# Fitting a helical minibinder to the RelE toxin

The target is the addiction module toxin RelE from Bacteroides: MLVFYSIQAFRNALTKLCSKPKEGYGSVVKDICNSFKDKSIEEIRINRDMVLNEDNFTIIKFRVPNSGQKLSKKDGFRLIYLVHKQREEITFLYIYPKRGPQGLITLKDNDIISLLKDYVDEKQDLVSHDIADNLG

The starting design is a 68-residue minibinder: MSKEERRRAQKRSLRMLKRHLKEVLPPGSKEWKEFMREFKEVMKSKDNKRLSRLVRKAMRLYMRASQQ

Backbone model:
């Protein structure tokens, strides 16, 4: 039974993505939720791009389609999340698009380090999310 | 991105990690001493692979130490 959380950096990134509706990122919440709906811990962990892999957790970069723009996983969004393996908990760390005005080729190491610091600082009081209710 | 630009970026990342590791590792700990030894060697080096490996090693150390 998967439990979902996020750090502030992820929530800020979502707000920024959706701040200009004409840019075409409005489906991002739905696309994230559809990617995790009815998934097991193994399905969200195995055969993924691992940023870091440790005994207790892994950090994954995952490709999400942009359904609102009819863009496949290749051209959609990239979602960075941490999987706590034993507690079956998922923490969303960051989200960015590959295409469009806010498009980003990839995250640099110092960006990843900042997300790790944010996670460590926030892990005692993470914001929880309901995948069935648009991350409510 | 040139090799020199990549090396400068990785050195910045490693300096960030040093600051964060200092917050979570006891002064004088075995882990801190080992990291600092490698850090000093790598910062003088032009070996981008060794630099990248230490950045990843330091990330892992930071996350492990922060669980305590």
């Amino acid at each position: 039974m998967l439990v979902f959380y996020s750090i502030q950096a992820f929530r800020n990134a979502l707000t920024k993505l959706c701040s200009k509706p004409k840019e075409g990122y409005g489906s991002v919440v739905k696309d994230i939720c559809n990617s995790f709906k009815d998934k097991s811990i193994e399905e969200i962990r195995i055969n993924r791009d691992m940023v870091l892999n440790e005994d207790n957790f892994t950090i994954i970069k995952f490709r999400v389609p942009n359904s609102g723009q009819k863009l496949s996983k290749k051209d959609g969004f990239r979602l960075i999340y941490l999987v706590h393996k034993q507690r079956e908990e998922i923490t969303f760390l960051y989200i960015y698009p590959k295409r469009g005005p806010q498009g980003l080729i990839t995250l640099k190491d110092n960006d990843i380090i900042s997300l790790l610091k944010d996670y460590v600082d926030e892990k005692q009081d993470l914001v929880s999310h309901d995948i069935a209710d648009n991350l409510g | 991105m040139s090799k020199e630009e990549r090396r400068r970026a990785q050195k910045r990342s490693l300096r960030m990690l040093k600051r964060h590791l200092k917050e979570v590792l006891p002064p004088g700990s075995k882990e801190w001493k080992e990291f600092m030894r490698e850090f000093k060697e790598v910062m003088k080096s032009k070996d981008n692979k060794r630099l990248s490996r230490l950045v990843r090693k330091a990330m892992r150390l930071y996350m492990r130490a922060s669980q305590q």

The site combines a helical stretch of the target, from Asp109 to Lys123, with strand residues Val51, Leu52, Glu54, Phe57, Ile59, Leu82 and His84. The binder's helix 1 lies against the helical stretch, while its helix 3 spans both parts. All structures and outcomes here are computed, and none has been measured.

Each variant is built on the best design so far and compared with it. Replacements, always in the binder, come in pairs, so an outcome belongs to the pair.

## Along the target's helical stretch

The first variant is p.Met16Phe + p.Arg64His. The binder's Met16 rests against the target's Asn110 and Ile113, and Arg64 forms a salt bridge with the target's Glu54. Once the pair is introduced, the binder is predicted to become much weaker. Phe16 keeps only Ile113, His64 finds no steady partner, and the binder's Met59 and Tyr62 lose some packing. Histidine, short and mostly neutral, is probably a poor stand-in for arginine beside an acid.

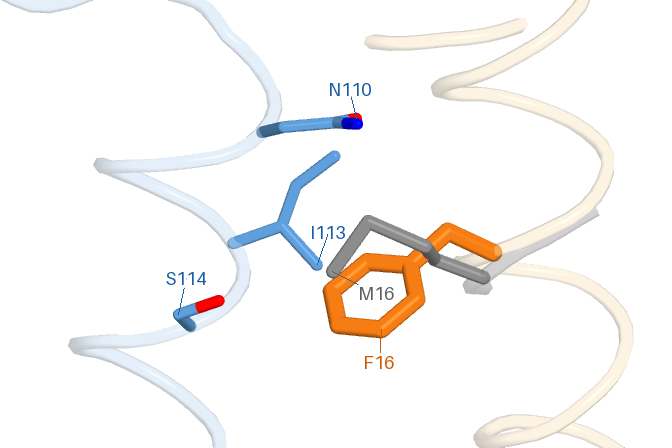
The p.Met16Phe replacement near the target's Asn110, Ile113 and Ser114, with the old side chain gray, the new one orange and target residues blue. Dashes in these pictures mark polar contacts in a single prediction; a bond that most other predictions lack is treated as absent in the text.

Next is p.Ser13Gln + p.Tyr62Phe. Ser13 only grazes the target's Asp109, Asn110 and Ile113, while Tyr62 lies across its Leu116, Lys117 and Val120. Carrying these, the binder is expected to attach far less firmly. Gln13 hydrogen-bonds to the Asp109 backbone and touches Ile113, but Phe62 loses Leu116, and the binder's Arg56 and Met59 both leave Asp109. The larger residue at 13 may crowd its neighbors.

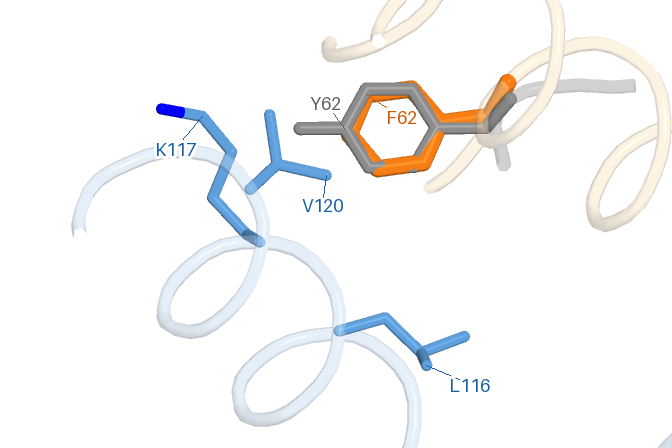
The p.Tyr62Phe replacement beside the target's Leu116, Lys117 and Val120.

In p.Gln10Arg + p.Ser66Glu, Gln10 starts with a hydrogen bond to the target's Asp109. Ser66 touches the target's Val120 and has a backbone hydrogen bond with Lys123. The pair is expected to weaken binding greatly. The binder adopts a different pose, with Arg10 against Ile113 and Glu66 salt-bridged to Lys123. That new charge pair apparently cannot make up for the original arrangement.

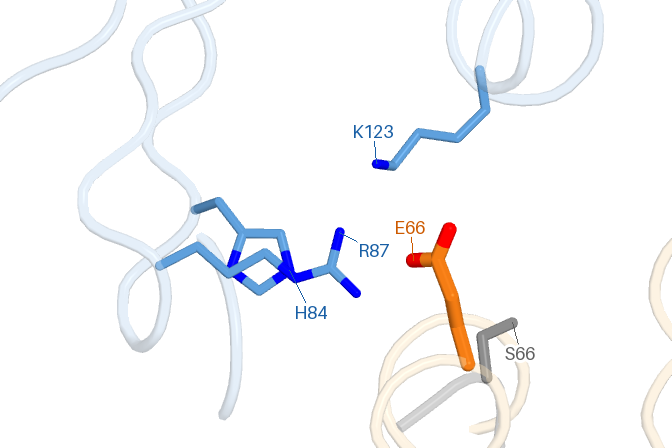
The p.Ser66Glu replacement with the target's His84, Arg87 and Lys123, the old binder laid onto the new pose.

## Around Lys117, Glu54 and Asp109

The variant p.Glu23Arg + p.Arg60Gln changes two salt-bridging residues: Glu23 pairs with the target's Lys117, and Arg60 with its Glu54. Here, predicted binding gets worse. Arg23 puts a positive charge close to Lys117, while Gln60 leans on Leu52 and Glu54 without pairing charges. Repulsion on top of the lost bridges is a plausible cause.

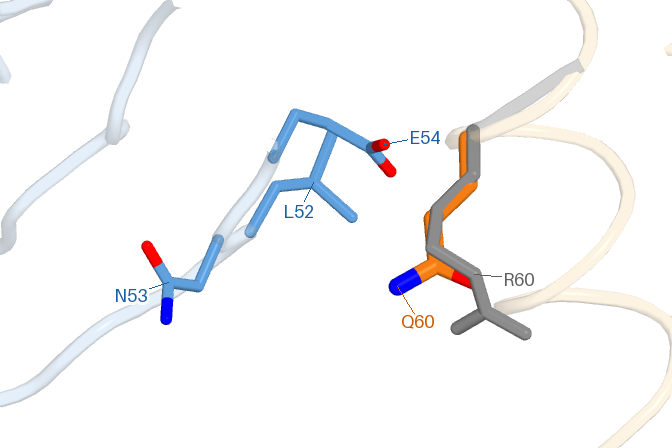
The p.Arg60Gln replacement next to the target's Leu52, Asn53 and Glu54.

Then comes p.Arg56Tyr + p.Gln67Ala. Arg56 bridges to the target's Asp109, and Gln67 just brushes its Lys123. By prediction, this variant may well bind about as tightly as the best design so far. Tyr56 settles against the target's Leu52, and Ala67 remains marginal. Aromatic packing may offset the missing salt bridge, but the starting design stays in place.

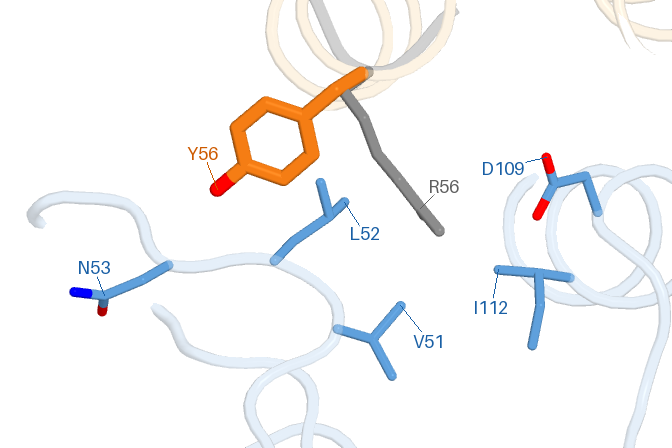
The p.Arg56Tyr replacement among the target's Val51, Leu52, Asn53, Asp109 and Ile112.

With p.Arg56Met + p.Ser66Lys, the same bridging arginine changes along with the serine beside the target's Val120 and Lys123. Once both are in, the modelled binder becomes far weaker. Met56 reaches Leu52, and Lys66 keeps Val120 but drops the Lys123 hydrogen bond. The pose shifts, making new contacts elsewhere but pulling the binder's Met59 off Leu52 and Asp109. A long side chain at 66 may be hard to accommodate.

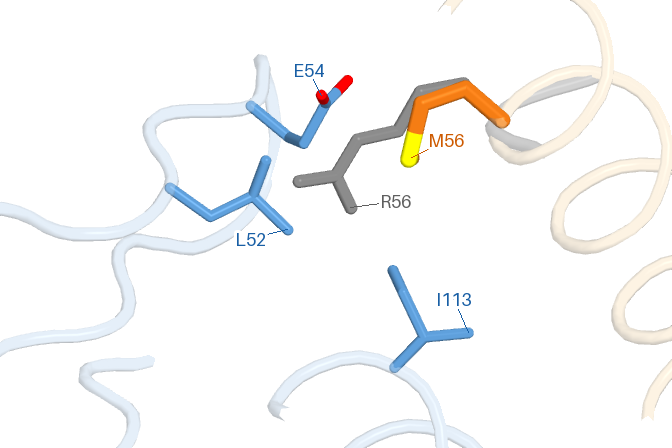
The p.Arg56Met replacement with the target's Leu52, Glu54 and Ile113, the old binder laid onto the new pose.

## The binding face of helix 3

In p.Tyr62Met + p.Arg64Lys, the outgoing tyrosine covers the target's Leu116, Lys117 and Val120, and the arginine pairs with its Glu54. With these replacements, the binder is predicted to hold on much less firmly. Met62 touches the same residues, but Lys64 has no stable contact despite keeping the charge. The binder's Gln67 gains a hydrogen bond to the target's His84, while Arg56 and Met59 lose Asp109. Arginine's reach and tyrosine's shape may both matter.

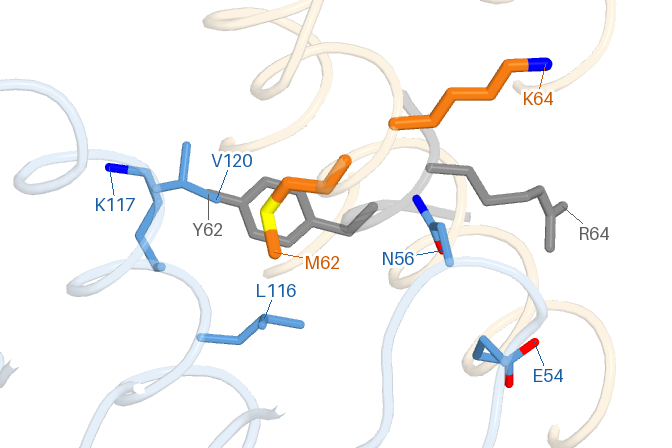
The p.Tyr62Met and p.Arg64Lys replacements near the target's Glu54, Asn56, Leu116, Lys117 and Val120.

The pair p.Arg56Val + p.Arg60Glu replaces the arginines facing the target's Asp109 and Glu54, respectively. It is expected to weaken binding sharply. The pose slides, Val56 ends up against Glu54, and Glu60 hardly meets that residue. Both bridges are gone, and placing an acid opposite an acid probably adds to the cost.

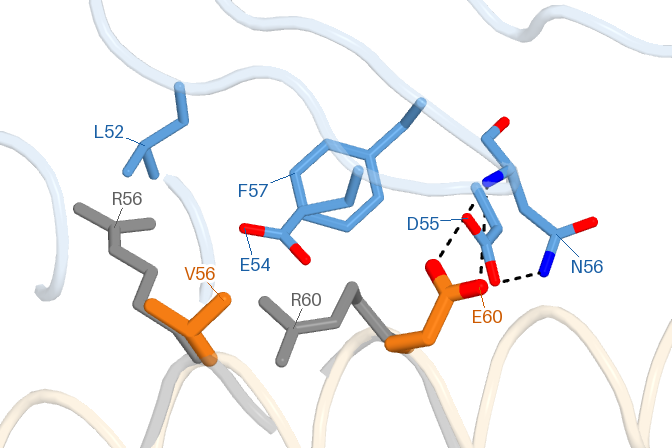
The p.Arg60Glu and p.Arg56Val replacements by the target's Leu52, Glu54 and Phe57, the old binder laid onto the new pose.

Next, p.Arg60Met + p.Ser66Met changes the arginine paired with the target's Glu54 and the serine by its Val120 and Lys123. For this variant, computed binding gets far worse. The binder cannot be placed reliably, so no contacts explain the result. Possibly these polar surroundings suit methionine poorly.

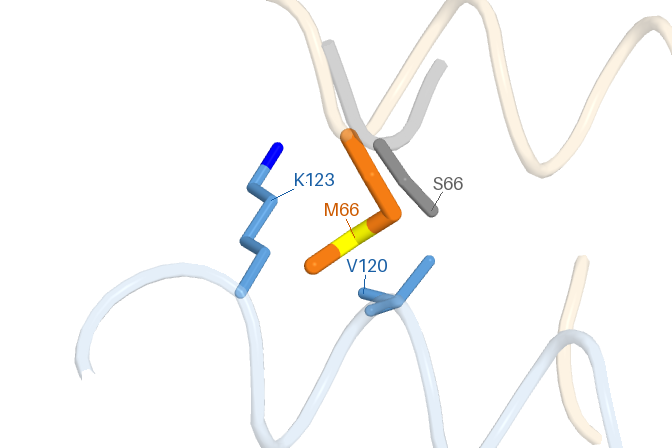
The p.Ser66Met replacement with the target's Val120 and Lys123.

The variant p.Arg56Tyr + p.Arg60Lys returns to the arginines bridging the target's Asp109 and Glu54. It is predicted to bind about as tightly as the best design so far, and is not kept. Tyr56 skims Val51 and Leu52, Lys60 lies along Leu52 and Glu54, and the binder's Ser13 gains a backbone hydrogen bond with Asn110. Neither original salt bridge seems indispensable.

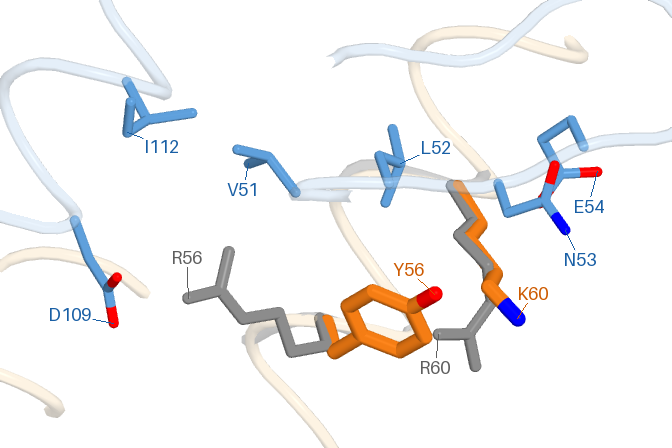
The p.Arg60Lys and p.Arg56Tyr replacements near the target's Val51, Leu52, Glu54, Asp109 and Ile112.

In p.Arg56Glu + p.Tyr62Asn, the old residues meet the target's Asp109 and its Leu116, Lys117 and Val120 patch, respectively. Once these are introduced, the binder is expected to become much weaker. No dependable pose emerges, leaving only general chemistry as a guide: glutamate could repel Asp109, and small, polar asparagine would cover little of a largely hydrophobic patch.

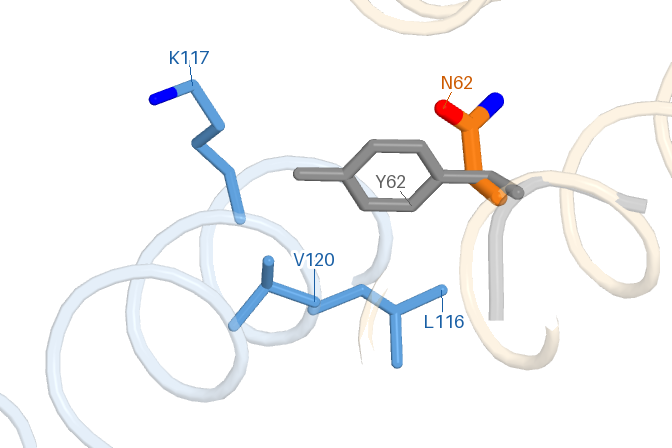
The p.Tyr62Asn replacement with the target's Leu116, Lys117 and Val120, the variant laid onto the earlier design's pose.

## Helix 1 and the tip of helix 3

Next is p.His20Tyr + p.Gln67Met. His20 rests on the target's Lys117, and Gln67 makes only glancing contact with its Lys123. Carrying this pair, the binder is predicted to attach more firmly. Tyr20 spans Ile113 as well as Lys117, and Met67 tucks against the target's Phe57 and Tyr119. Both likely bury additional hydrophobic surface. This becomes the best design so far, and both replacements carry forward.

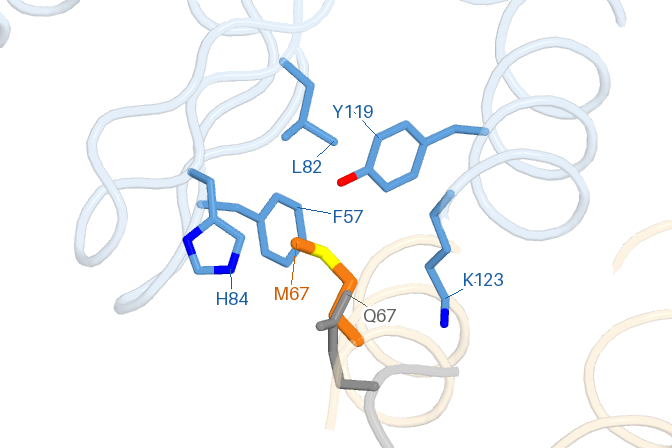
The p.Gln67Met replacement among the target's Phe57, Leu82, His84, Tyr119 and Lys123.

The pair p.Met1Gln + p.Ala9Leu sits at the fringe, where Met1 grazes the target's Lys108 and Ala9 its Asn110. It is expected to leave binding about as is. Gln1 has no lasting contact, and Leu9 merely brushes Lys108. The binder's Gln10 picks up a hydrogen bond to Asp109 while Met59 loses Ile112. These positions are probably too peripheral to matter much, and neither replacement is kept.

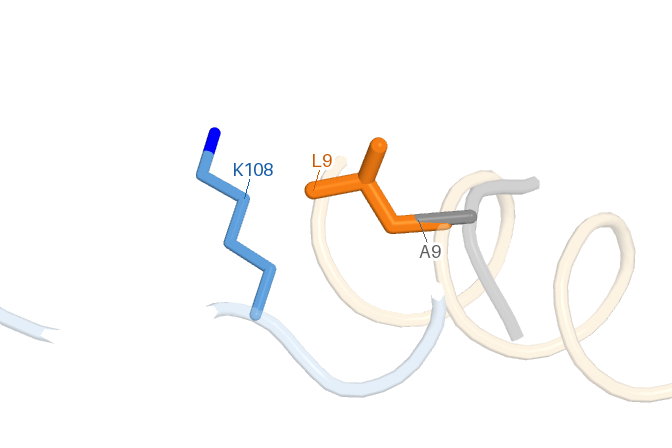
The p.Ala9Leu replacement near the target's Lys108.

In p.Met16Arg + p.Arg60Ser, Met16 starts against the target's Asn110 and Ile113, and Arg60 is paired with its Glu54. This time, predicted binding gets better. Arg16 hydrogen-bonds to Ser114 and to both the side chain and backbone of Asn110, while lying along Ile113. Ser60 hydrogen-bonds to Glu54. The binder's Gln10 and Arg56 gain hydrogen bonds to Asp109 and the Val51 backbone, respectively, though Glu23 loses its Lys117 bridge. Arginine's greasy stem and polar tip seem well matched to the mixed surface facing position 16. Both replacements join the best design so far.

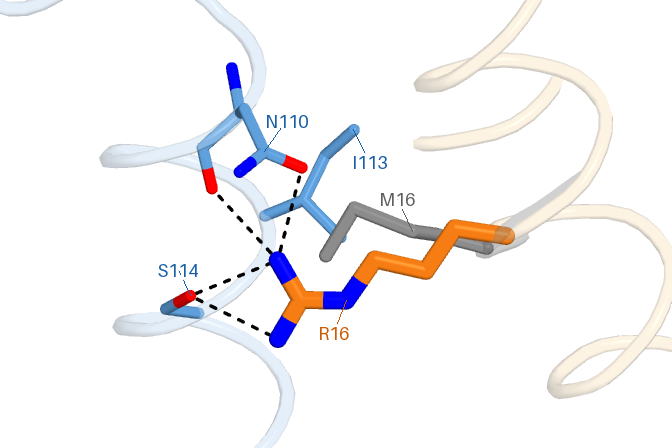
The p.Met16Arg replacement beside the target's Asn110, Ile113 and Ser114.

## The hydrophobic surface from Ile113 to Phe57

Now consider p.Leu17Phe + p.Met59Phe. Leu17 touches the target's Ile113, and Met59 nestles among its Leu52, Asp109, Ile112, Ile113 and Leu116. This variant is predicted to bind far less tightly than the best design so far. Phe17 keeps Ile113 and Phe59 keeps all but Asp109, yet the binder's Arg16 no longer lies against Ile113 and Ser114. The rigid rings may be too bulky for this closely fitted center.

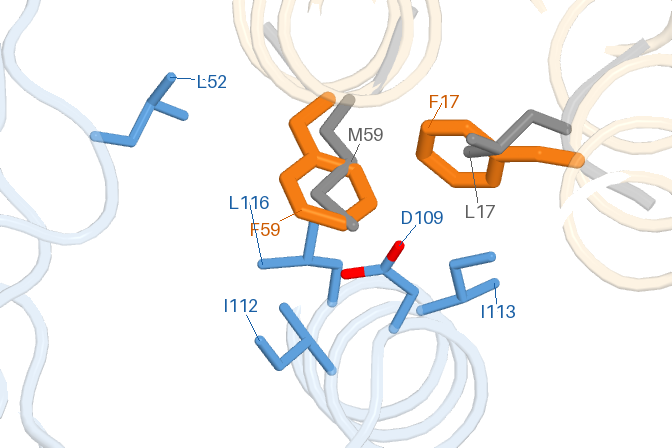
The p.Met59Phe and p.Leu17Phe replacements against the target's Leu52, Asp109, Ile112, Ile113 and Leu116.

The pair p.Met59Val + p.Met63Ile changes that central methionine and another that contacts the target's Phe57, Leu116 and Tyr119. Once both are replaced, the modelled binder becomes much weaker. Val59 reaches only Leu52, and Ile63 loses Tyr119. The binder's Gln10, Val55 and Arg56 all let go of Asp109, although some polar contacts form elsewhere. Short, branched side chains probably lack methionine's reach and flexibility.

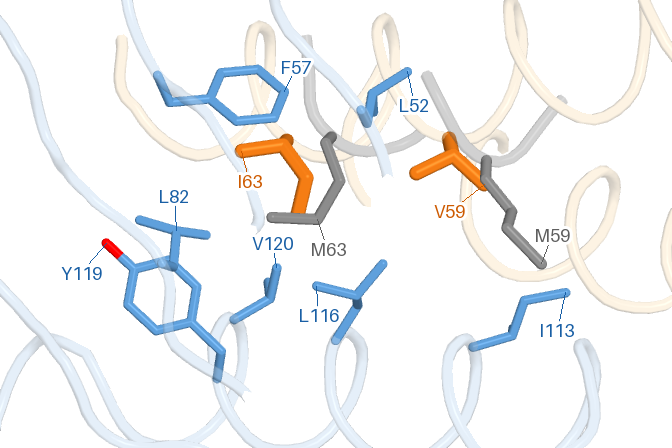
The p.Met63Ile and p.Met59Val replacements with the target's Leu52, Phe57, Ile113, Leu116 and Tyr119.

In p.Tyr20Trp + p.Met67Tyr, Tyr20 begins on the target's Ile113 and Lys117, and Met67 on its Phe57 and Tyr119. With these, the binder is expected to attach much less firmly. Trp20 keeps the same partners. Tyr67 retains Phe57 but trades Tyr119 for the target's Asn56 and His84, hydrogen-bonding to the latter. The binder's Arg16 also shifts its packing from Ser114 to Asn110. The contacts do not clearly explain so large a drop, though extra bulk may spoil the fit.

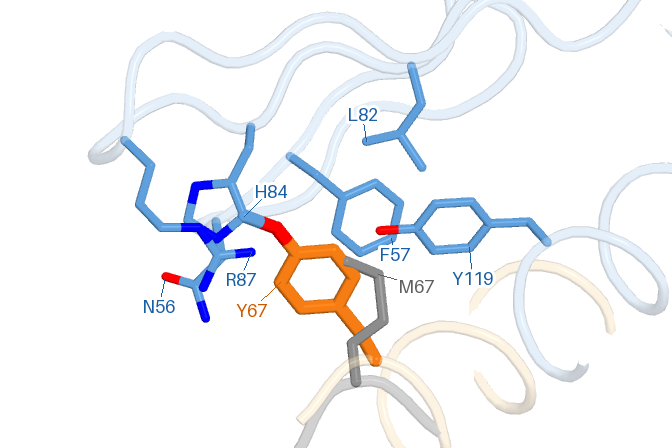
The p.Met67Tyr replacement among the target's Asn56, Phe57, His84 and Tyr119.

## Facing Ile113, Lys117 and Lys123

The variant p.Ser13Thr + p.Ser66Asp changes one serine that skims the target's Asp109, Asn110 and Ile113, and another that meets its Val120 and Lys123. It is expected to weaken binding. Thr13 presses against Asp109 and Ile113, and Asp66 keeps serine's contacts while adding a salt bridge to Lys123. These gains leave the outcome unexplained, although threonine and aspartate are both poor helix formers.

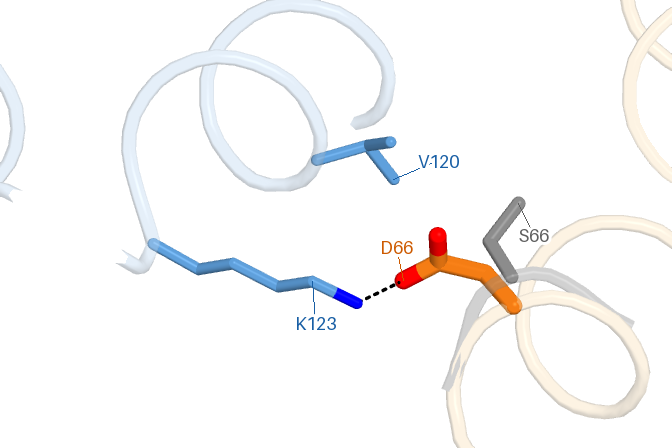
The p.Ser66Asp replacement next to the target's Val120 and Lys123.

In p.Leu17Ile + p.Glu23Leu, Leu17 sits against the target's Ile113, and Glu23 by now only brushes its Lys117. Here, predicted binding stays about where it was. Ile17 and Leu23 make much the same contacts as their predecessors, so the pair is not kept. Position 17 seems to accept a similar-sized aliphatic residue, and 23 appears not to need its negative charge.

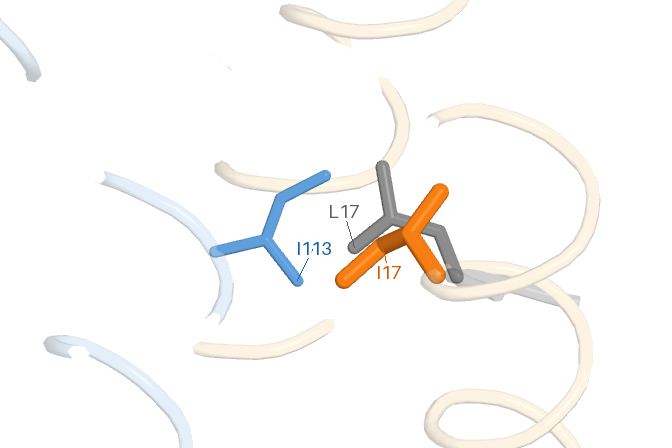
The p.Leu17Ile replacement against the target's Ile113.

## The whole interface

The best design overall carries p.Met16Arg + p.His20Tyr + p.Arg60Ser + p.Gln67Met. It is predicted to bind better than the starting design, with a confidently modelled interface.

Its sequence is: MSKEERRRAQKRSLRRLKRYLKEVLPPGSKEWKEFMREFKEVMKSKDNKRLSRLVRKAMSLYMRASMQ

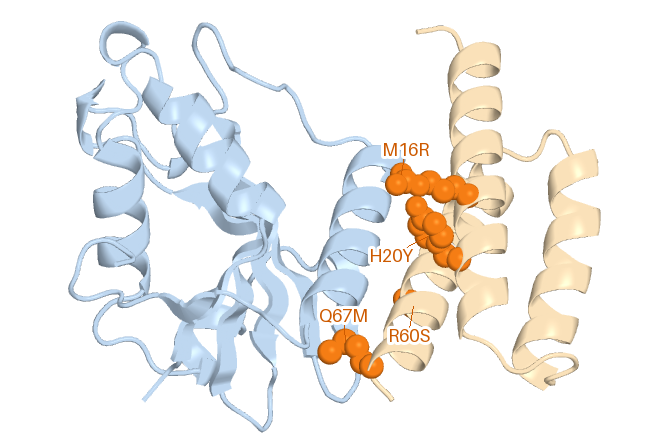
The whole final complex, with the target pale blue, the binder pale orange and side chains that differ from the start as orange spheres.

## What this target wants from a binder

The predictions favor a flexible hydrophobic core on helix 3: Met59 among the target's Leu52, Ile112, Ile113 and Leu116, with Met63 and Met67 against its Phe57 and Tyr119. Beside them, Tyr62 covers the target's Leu116, Lys117 and Val120. From helix 1, an aliphatic residue at 17 and tyrosine at 20 close over the target's Ile113.

Around that core they favor polar partners. The binder's Arg16 serves the target's Asn110 and Ser114, Gln10 and Arg56 meet Asp109, and Ser60 and Arg64 meet Glu54. There is some latitude, since tyrosine at 56 and lysine at 60 were tolerated before the other changes were adopted. Serine remains the preferred residue at 13 and 66.

The predictions disfavor like charges opposite the target's Glu54, Asp109 or Lys117, bulkier rings at binder positions 17, 20, 59 and 67, short branched residues at 59 and 63, and replacing Tyr62 or Arg64. Each of these lessons comes from paired replacements, so the blame on any single position is an inference. An added salt bridge or hydrogen bond does not guarantee better predicted binding, especially when the central packing loosens.